Mutating a nanobody against a DUF4440 domain-containing protein

The target was a DUF4440 domain-containing protein from Gammaproteobacteria.

Target sequence: MKISSNLSLMRKEWCNAFYTLNIEQLDYLEADWFFSTNGIKFMYKKNQLHKLSVLRGQDASAFSQHKRTESNVEVRELGNLAAVSGVAFIVTPQGSKQINFVESWIKINDSWKLQFQSFEGEG

Starting nanobody, numbered sequentially rather than by an antibody scheme: EVQLVESGGGLVQPGGSLTLSCAASGFSLRIFDLAWYRQAPGKKRELVAYISFDGYTEYMKSVKGRFTISRDNAKNSVYLQMNSLRAEDTAVYYCAAELVPGVPDYWGQGTLVTVSS

Here is the predicted structure of the unmutated complex.
Amino acid sequence: MKISSNLSLMRKEWCNAFYTLNIEQLDYLEADWFFSTNGIKFMYKKNQLHKLSVLRGQDASAFSQHKRTESNVEVRELGNLAAVSGVAFIVTPQGSKQINFVESWIKINDSWKLQFQSFEGEG
Amino acid sequence: EVQLVESGGGLVQPGGSLTLSCAASGFSLRIFDLAWYRQAPGKKRELVAYISFDGYTEYMKSVKGRFTISRDNAKNSVYLQMNSLRAEDTAVYYCAAELVPGVPDYWGQGTLVTVSS
Repeated sequence: MKISSNLSLMRKEWCNAFYTLNIEQLDYLEADWFFSTNGIKFMYKKNQLHKLSVLRGQDASAFSQHKRTESNVEVRELGNLAAVSGVAFIVTPQGSKQINFVESWIKINDSWKLQFQSFEGEG
Repeated sequence: EVQLVESGGGLVQPGGSLTLSCAASGFSLRIFDLAWYRQAPGKKRELVAYISFDGYTEYMKSVKGRFTISRDNAKNSVYLQMNSLRAEDTAVYYCAAELVPGVPDYWGQGTLVTVSS
């Protein structure tokens, strides 16, 4: 598997883990300092995993009907760092949403870890 | 099953006030950040007000000082108090529940607010 193929695979694994509430896989794929943000609020790894654990206890299939697709995906890989940007479309039975994203990955011990995600927040 | 249901919309004169409510059923709002969005005809849906699960709030510039978001986890609800309403506040208002800031996981069907003389 090529280095670029590994990043693409890890991105797909992260999405699968998120939408199946696979907390253990998310913990593995995310750097210890992982966070997500909309530019206003930051959610750090510990809080993310805690929230998802509570959700899994309420309904393990909560996101089973959420479908994420991506377009305009651009990857900039330089050494052990990668930036990925694009547009995500999240479709549920209740509707759809378009989200612009930027995410950062770092390779640690030959394994890509997600450092952060930034979503376009609106004011 | 899982729903967010908005209420409280209506017709109001400029300078008036309305309180919007959003109640969740089928899941607990406790761990979610909550938001009100609005969409006027022909415009993009925009974030109006936001309240984190731990109580931090933020507002779009044009409503700050006039609108107040609040949550009541015991009633599994989020509210938007809208004061000093203006014609440009006319829109369909939607509540949303978000585990990740800015990424709505659940979305209501909306309630119409019309501000007109």

Every structure and outcome below reflects a computed prediction of the interface, not a laboratory measurement.

The first mutant was Leu99→Tyr, in the binder's CDR3. The leucine lay against the target's Lys51, Leu55 and Phe63 and made a backbone hydrogen bond to that lysine. Compared with the starting design, the computed outcome was negative for binding, and leucine stayed. The mutant could not be placed reliably on the target, so its contacts were unknown. A larger ring with a polar tip may have fitted this largely nonpolar site poorly.

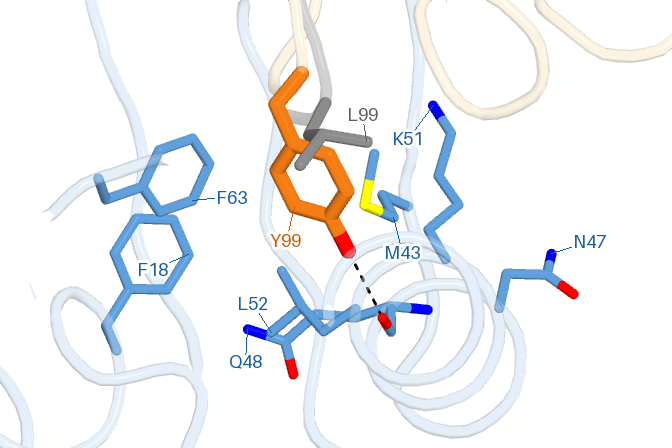
Leu99→Tyr, with the old side chain in gray, the new one in orange, and target residues including Phe18, Lys51, Leu52 and Phe63 in blue. Dashes in these pictures mark polar contacts in a single prediction; the discussion ignores those that don't recur across predictions.

Ser28→Tyr changed a CDR1 serine that had no lasting contact with the target. Predicted affinity held steady, and the mutation was not kept. The tyrosine reached the target's Gln58, but leaning on a flexible polar side chain probably added little.

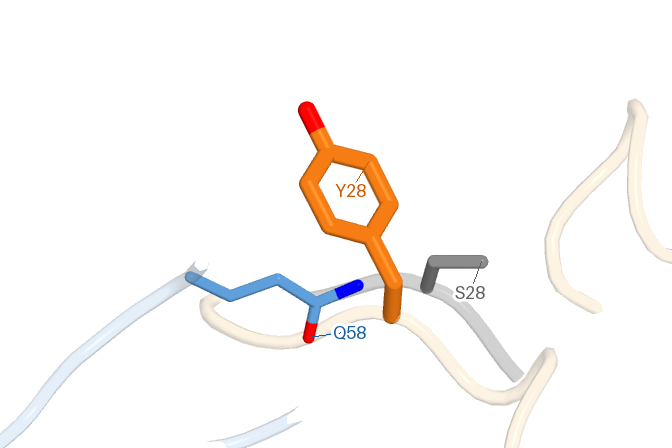
Ser28→Tyr beside the target's Gln58.

Asp33→Asn altered a CDR1 aspartate that formed a salt bridge with the target's Lys51. The predicted result was a loss of engagement, so aspartate was retained. No dependable binding arrangement emerged. Asparagine has nearly the shape of aspartate but no charge, which suggested that the negative charge was what mattered here.

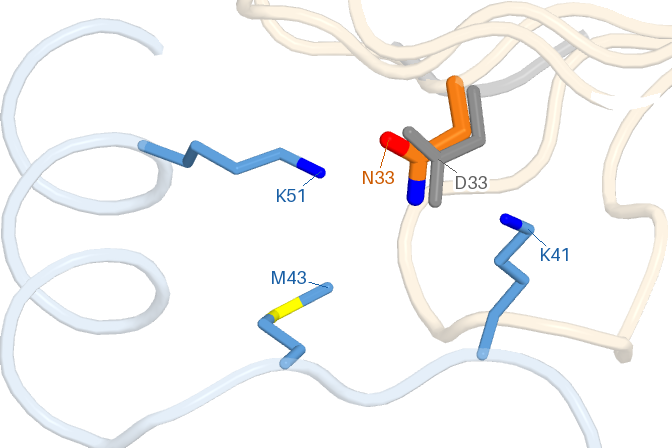
Asp33→Asn with the target's Lys41, Met43 and Lys51.

Ser52→Gln lengthened a CDR2 residue that only grazed the target's Lys41. Modelled binding was about as strong as in the starting design, which remained the best design so far. The glutamine brushed the target's Met43 instead, and the nanobody shifted, drawing its Glu58, Leu99 and Val100 out of their packing against the target's Ile40, Lys51 and Met43, respectively. A longer neutral side chain apparently offered no net benefit.

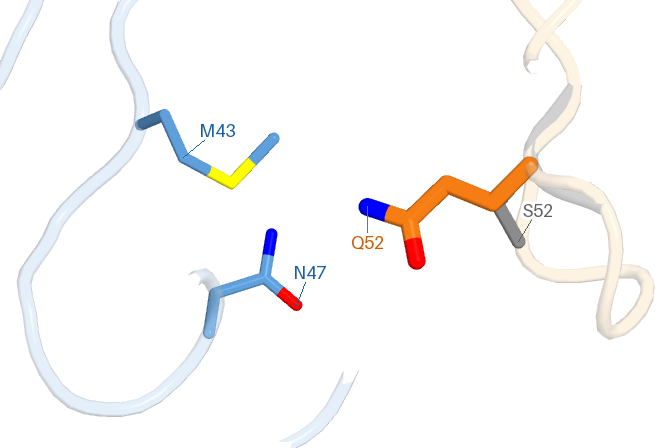
Ser52→Gln near the target's Met43 and Asn47, with the old binder laid onto the new pose.

The next mutant combined Arg30→Tyr and Asp33→Glu in CDR1. The arginine made glancing contact with the target's Val54, while the aspartate paired with its Lys51. The complex was predicted to be about equally stable, and neither mutation was adopted. Tyr30 rested on Val54, and Glu33 formed salt bridges with the target's Lys41 and Lys51. The binder also moved, giving up some packing on the target's Ile40, Met43 and Phe63. Gains and losses may have cancelled, and the result was consistent with position 33 needing an acid.

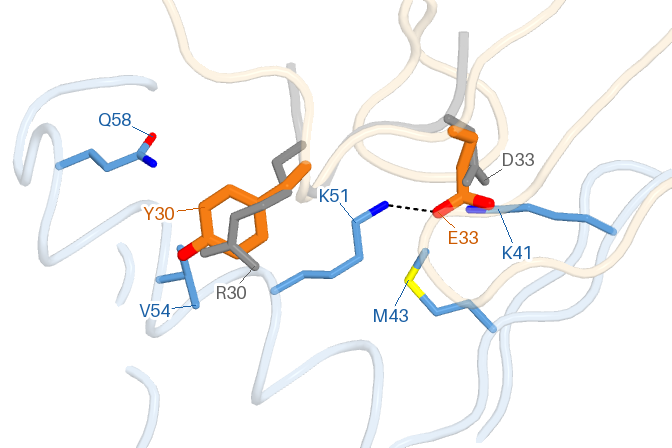
Arg30→Tyr and Asp33→Glu with the target's Lys41, Met43, Lys51, Val54 and Gln58.

Asp54→Gln in CDR2 came together with Leu99→Trp in CDR3. The aspartate scarcely reached the target's Lys41, whereas the leucine sat among its Lys51, Leu55 and Phe63. The pair was computed to be unfavorable for binding and was discarded. The mutant's placement was uncertain. As with tyrosine, a bulky ring at position 99 may have crowded the site, although an effect of Gln54 could not be excluded.

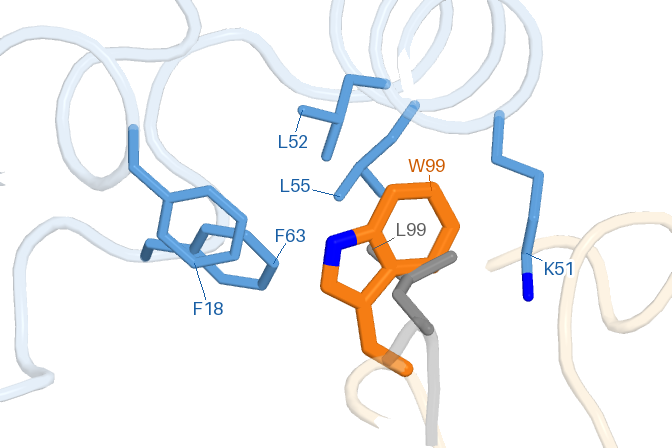
Leu99→Trp among the target's Phe18, Lys51, Leu52, Leu55 and Phe63.

Tyr106→Val shortened a CDR3 residue in light contact with the target's Ala62 and Phe63. Predicted affinity went down, and tyrosine stayed. There was no trustworthy structure of the complex, and such faint original contacts did not explain the loss. The ring might have helped support the loop.

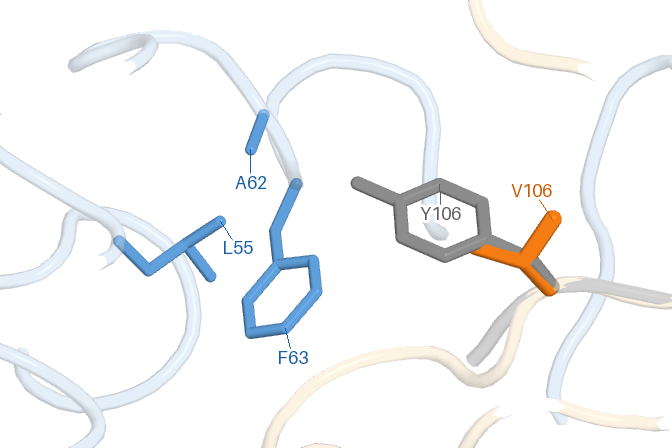
Tyr106→Val near the target's Leu55, Ala62 and Phe63, with the mutant laid onto the earlier design's pose.

Phe53→Tyr added a hydroxyl to a CDR2 ring lying against the target's Lys51. The predicted outcome was a large improvement in engagement, and this mutant became the best design so far. The tyrosine still lay on Lys51, and the binder's Val103 gained contact with the target's Ile90. The hydroxyl may have suited the polar surroundings near the target's Asn47 and His50, but the contacts alone did not account for so large a gain.

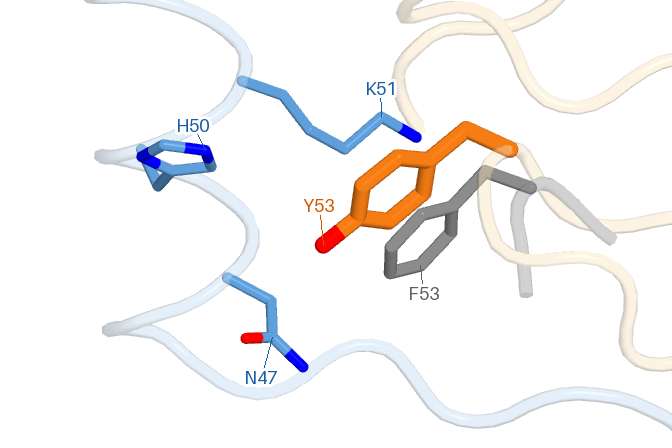
Phe53→Tyr with the target's Asn47, His50 and Lys51.

On that background came Ser28→Asn in CDR1 and Tyr56→Trp in CDR2. The serine had no regular partner, and the tyrosine just skimmed the target's Lys41. Modelled binding was stronger than in the best design so far, and both mutations were carried forward. Asn28 lightly touched the target's Gln58 and Trp56 packed against its Lys41, while the binder's Val100 lost contact with the target's Met43. A broad indole can cover the hydrocarbon stem of a lysine, a plausible source of the gain, but neither mutation was tested alone.

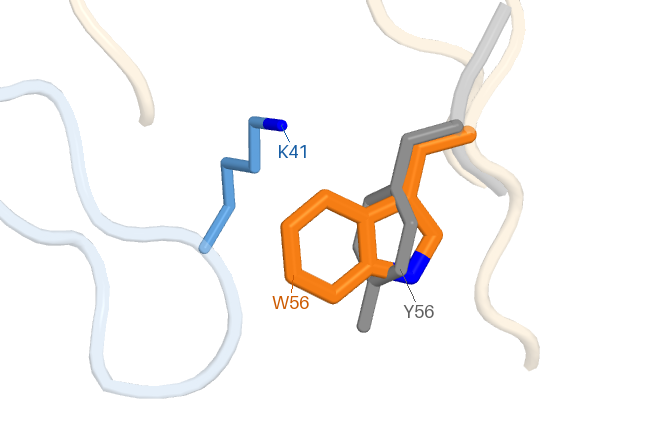
Tyr56→Trp beside the target's Lys41.

Tyr53→Phe and Trp56→Tyr then restored the original CDR2 rings, replacing residues that rested on the target's Lys51 and Lys41, respectively. The predicted complex was far less stable, so Tyr53 and Trp56 remained. The nanobody found no well-defined position on the target. This mutant differed from the start only by Asn28, which suggested that the asparagine could not sustain the earlier gains by itself.

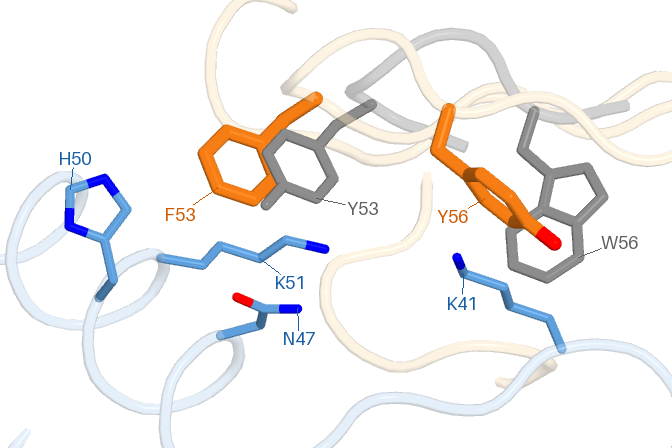
Tyr53→Phe and Trp56→Tyr with the target's Lys41, Asn47, His50 and Lys51.

Ser52→Asp revisited the CDR2 serine at the fringe of the target's Lys41. Against the best design so far, the computed outcome was positive for binding, and Asp52 joined Asn28, Tyr53 and Trp56. The aspartate packed against Lys41 and formed a salt bridge with it. The binder's Leu47 and Tyr50 gained packing on the target's Ile40, and its Pro101 on the target's Thr37, although its Tyr106 lost a hydrogen bond to the target backbone at Ala62. Since neutral glutamine had made no difference in the starting design, charge pairing was the likely benefit.

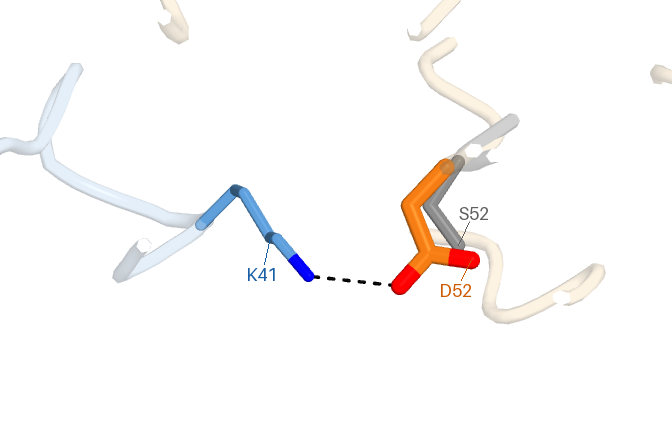
Ser52→Asp beside the target's Lys41.

Asn28→Thr in CDR1 was paired with Glu98→Gln in CDR3. The old residues made only marginal contact with the target's Gln58 and Lys51, respectively. Predicted affinity fell sharply, and the pair was dropped. Thr28 still grazed Gln58, while Gln98 had no persistent partner. The binder's Tyr53 gained a hydrogen bond to the target's Asn47, but packing was lost on the target's Ile40 and Ile90. Removing a negative charge near Lys51 was a possible cause, though this mutant could not separate the two changes.

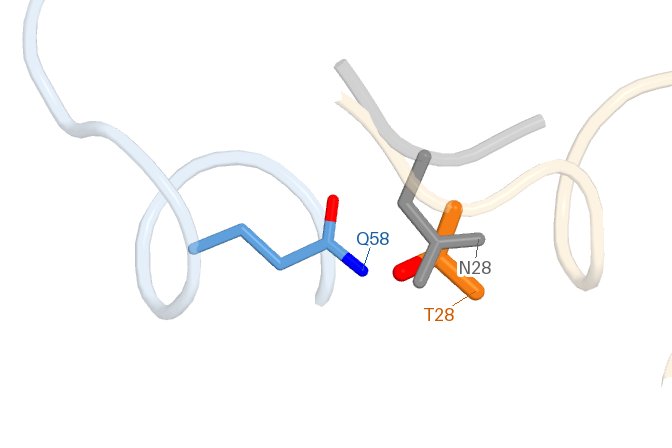
Asn28→Thr beside the target's Gln58.

Phe32→Tyr modified a CDR1 ring at the edge of the target's Lys51, Leu55 and Phe63. The modelled effect on engagement was a loss, and phenylalanine was kept. The tyrosine made no consistent target contact, and the binder's Tyr50 and Leu99 came away from the target's Ile40 and Leu52, respectively. New interactions with the target's Asn47 and Lys97 did not compensate. The hydroxyl may have disturbed nonpolar packing among the binder's loops, whereas the same substitution had helped at position 53.

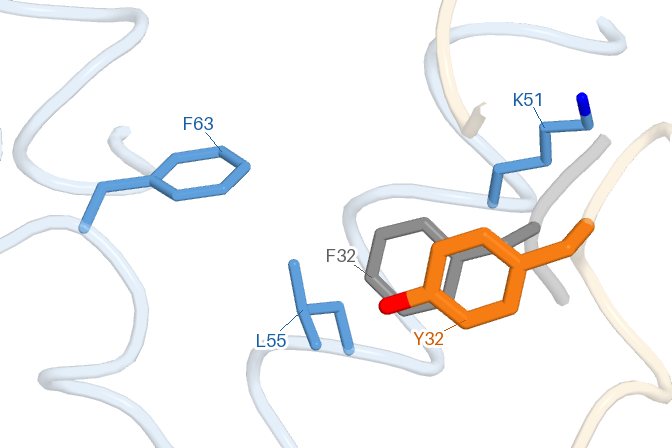
Phe32→Tyr with the target's Lys51, Leu55 and Phe63.

Val103→Leu enlarged a CDR3 residue nestled against the target's Ile90, Ile99 and Phe119. Binding was predicted to be much weaker than in the best design so far, and valine stayed. Leucine kept Ile99 and Phe119 but lost Ile90, and the binder's Leu47 and Tyr50 left the target's Ile40, despite new polar bonds to its Lys97. This hydrophobic patch seemed to select for shape, preferring the compact, beta-branched valine.

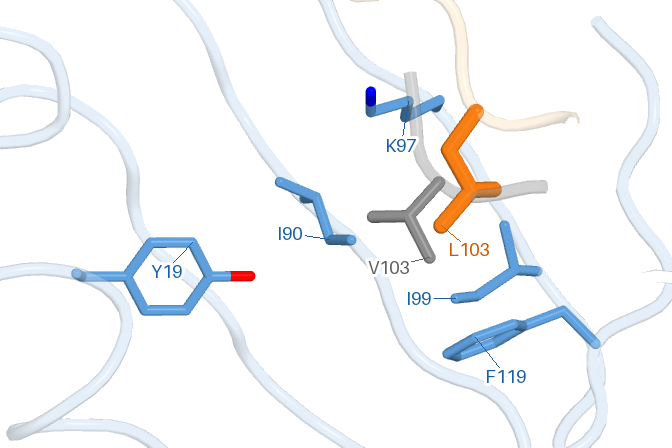
Val103→Leu among the target's Tyr19, Ile90, Lys97, Ile99 and Phe119.

Glu98→Gln was next made alone, neutralizing the CDR3 glutamate that just reached the target's Lys51. The computed complex was much less stable, and the mutation was rejected. Glutamine still brushed Lys51, but the binder's Leu47 and Tyr50 again parted from the target's Ile40. This change was therefore enough for a large loss without Thr28. The glutamate may have attracted the lysine without close packing, or helped organize the binder's loops.

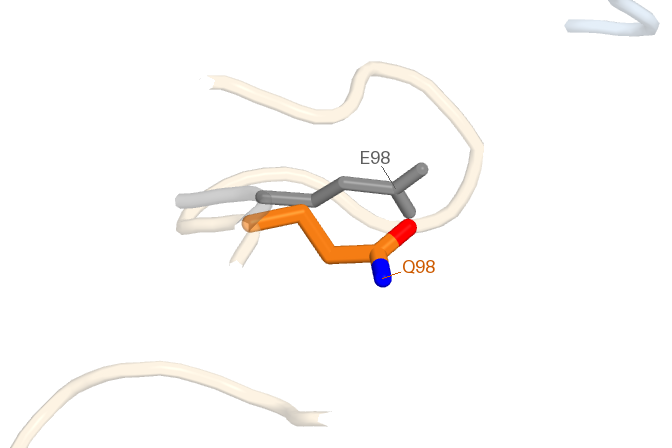
Glu98→Gln, with no target residue close enough to be drawn.

Tyr106→Lys replaced a CDR3 ring that by now leaned on the target's His66. The computed outcome was strongly negative for binding, so tyrosine was retained. The lysine found no stable partner, and packing on the target's Ile40 diminished, although the binder's Pro104 and Asp105 gained polar bonds to the target's Lys97. Together with the valine result, this suggested a need for the aromatic ring.

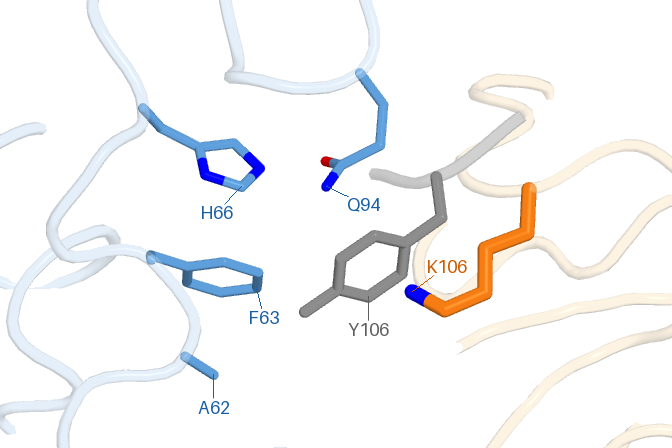
Tyr106→Lys with the target's Ala62, Phe63, His66 and Gln94.

Leu34→Met exchanged a CDR1 residue that had no sustained contact with the target. Expected affinity was essentially unchanged, and leucine was left in place. Methionine likewise stayed out of the interface, though the binder's Tyr53 gained packing and a hydrogen bond with the target's Asn47. The position probably faced inward and tolerated either hydrophobic side chain.

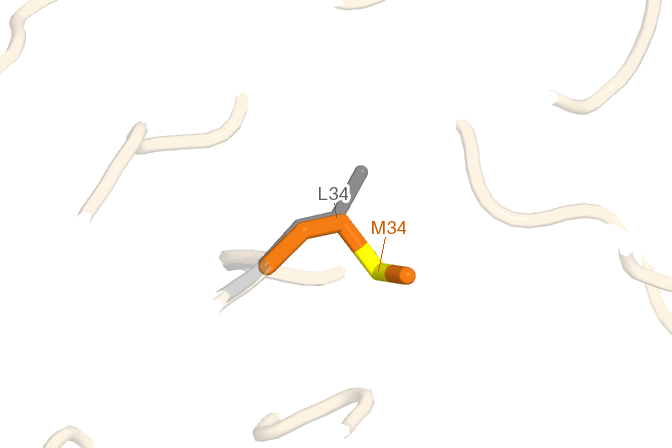
Leu34→Met, with no target residue near enough to be shown.

Asp105→Tyr changed a CDR3 residue that lay against the target's Phe63 and made a backbone hydrogen bond to its His66. Predicted engagement showed no real change, and the mutation was not carried forward. The nanobody repositioned, with Tyr105 hydrogen bonding to the target's Asn38 and meeting its Glu122 through packing and a backbone hydrogen bond. Other contacts appeared, but the binder's Trp56 and Glu58 left the target's Ile40. One set of interactions seemed to have been traded for another of similar worth.

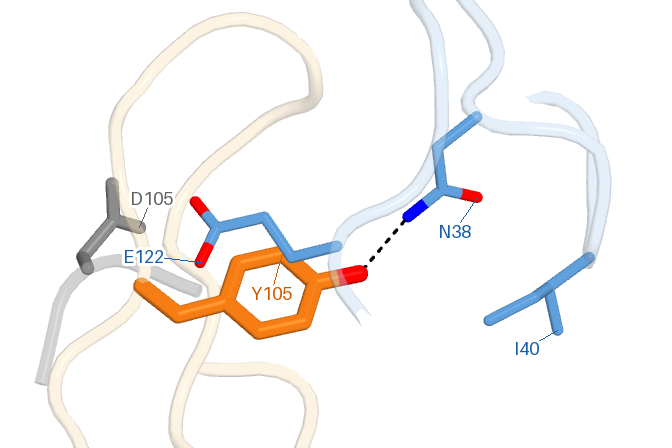
Asp105→Tyr near the target's Asn38, Ile40 and Glu122, with the old binder laid onto the new pose.

The best design overall carried Ser28→Asn, Ser52→Asp, Phe53→Tyr and Tyr56→Trp. It was predicted to bind far better than the starting nanobody, and its interface was modelled with confidence.

Final sequence: EVQLVESGGGLVQPGGSLTLSCAASGFNLRIFDLAWYRQAPGKKRELVAYIDYDGWTEYMKSVKGRFTISRDNAKNSVYLQMNSLRAEDTAVYYCAAELVPGVPDYWGQGTLVTVSS

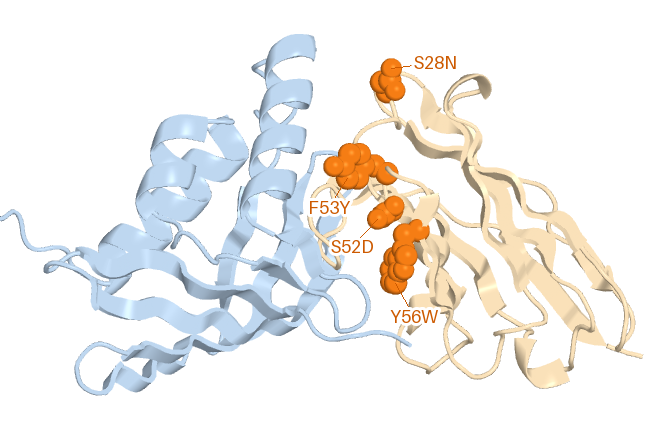
The whole final complex, with the target in pale blue, the binder in pale orange and the side chains that differ from the start as orange spheres.

Taken together, the predictions favored a binder that met the target's Lys41 and Lys51 with both acids and aromatic rings. The binder's Asp52 paired with Lys41 while Tyr50 and Trp56 packed against it. Its Asp33 paired with Lys51, with Tyr53 alongside and Glu98 nearby.

They also favored closely fitted nonpolar side chains in CDR3: Leu99 against the target's Phe18, Leu52 and Phe63, and Val103 against its Ile90, Ile99 and Phe119. Phenylalanine was preferred at binder position 32 and tyrosine at 106. The binder's Val100, Pro101 and framework Trp107 supplied further packing but were never varied. Contact with the target's Ile40 diminished in several weaker mutants, but also in some neutral ones, so it was an imperfect guide.

The changes to avoid, according to the predictions, were neutralizing the binder's Asp33 or Glu98, enlarging Leu99 or Val103, adding a hydroxyl to Phe32 and removing the ring of Tyr106. Binder positions 28, 34 and 105 each tolerated a substitution without benefit. The modelled gains all came from mutants that changed CDR2 where it faced the target's lysines.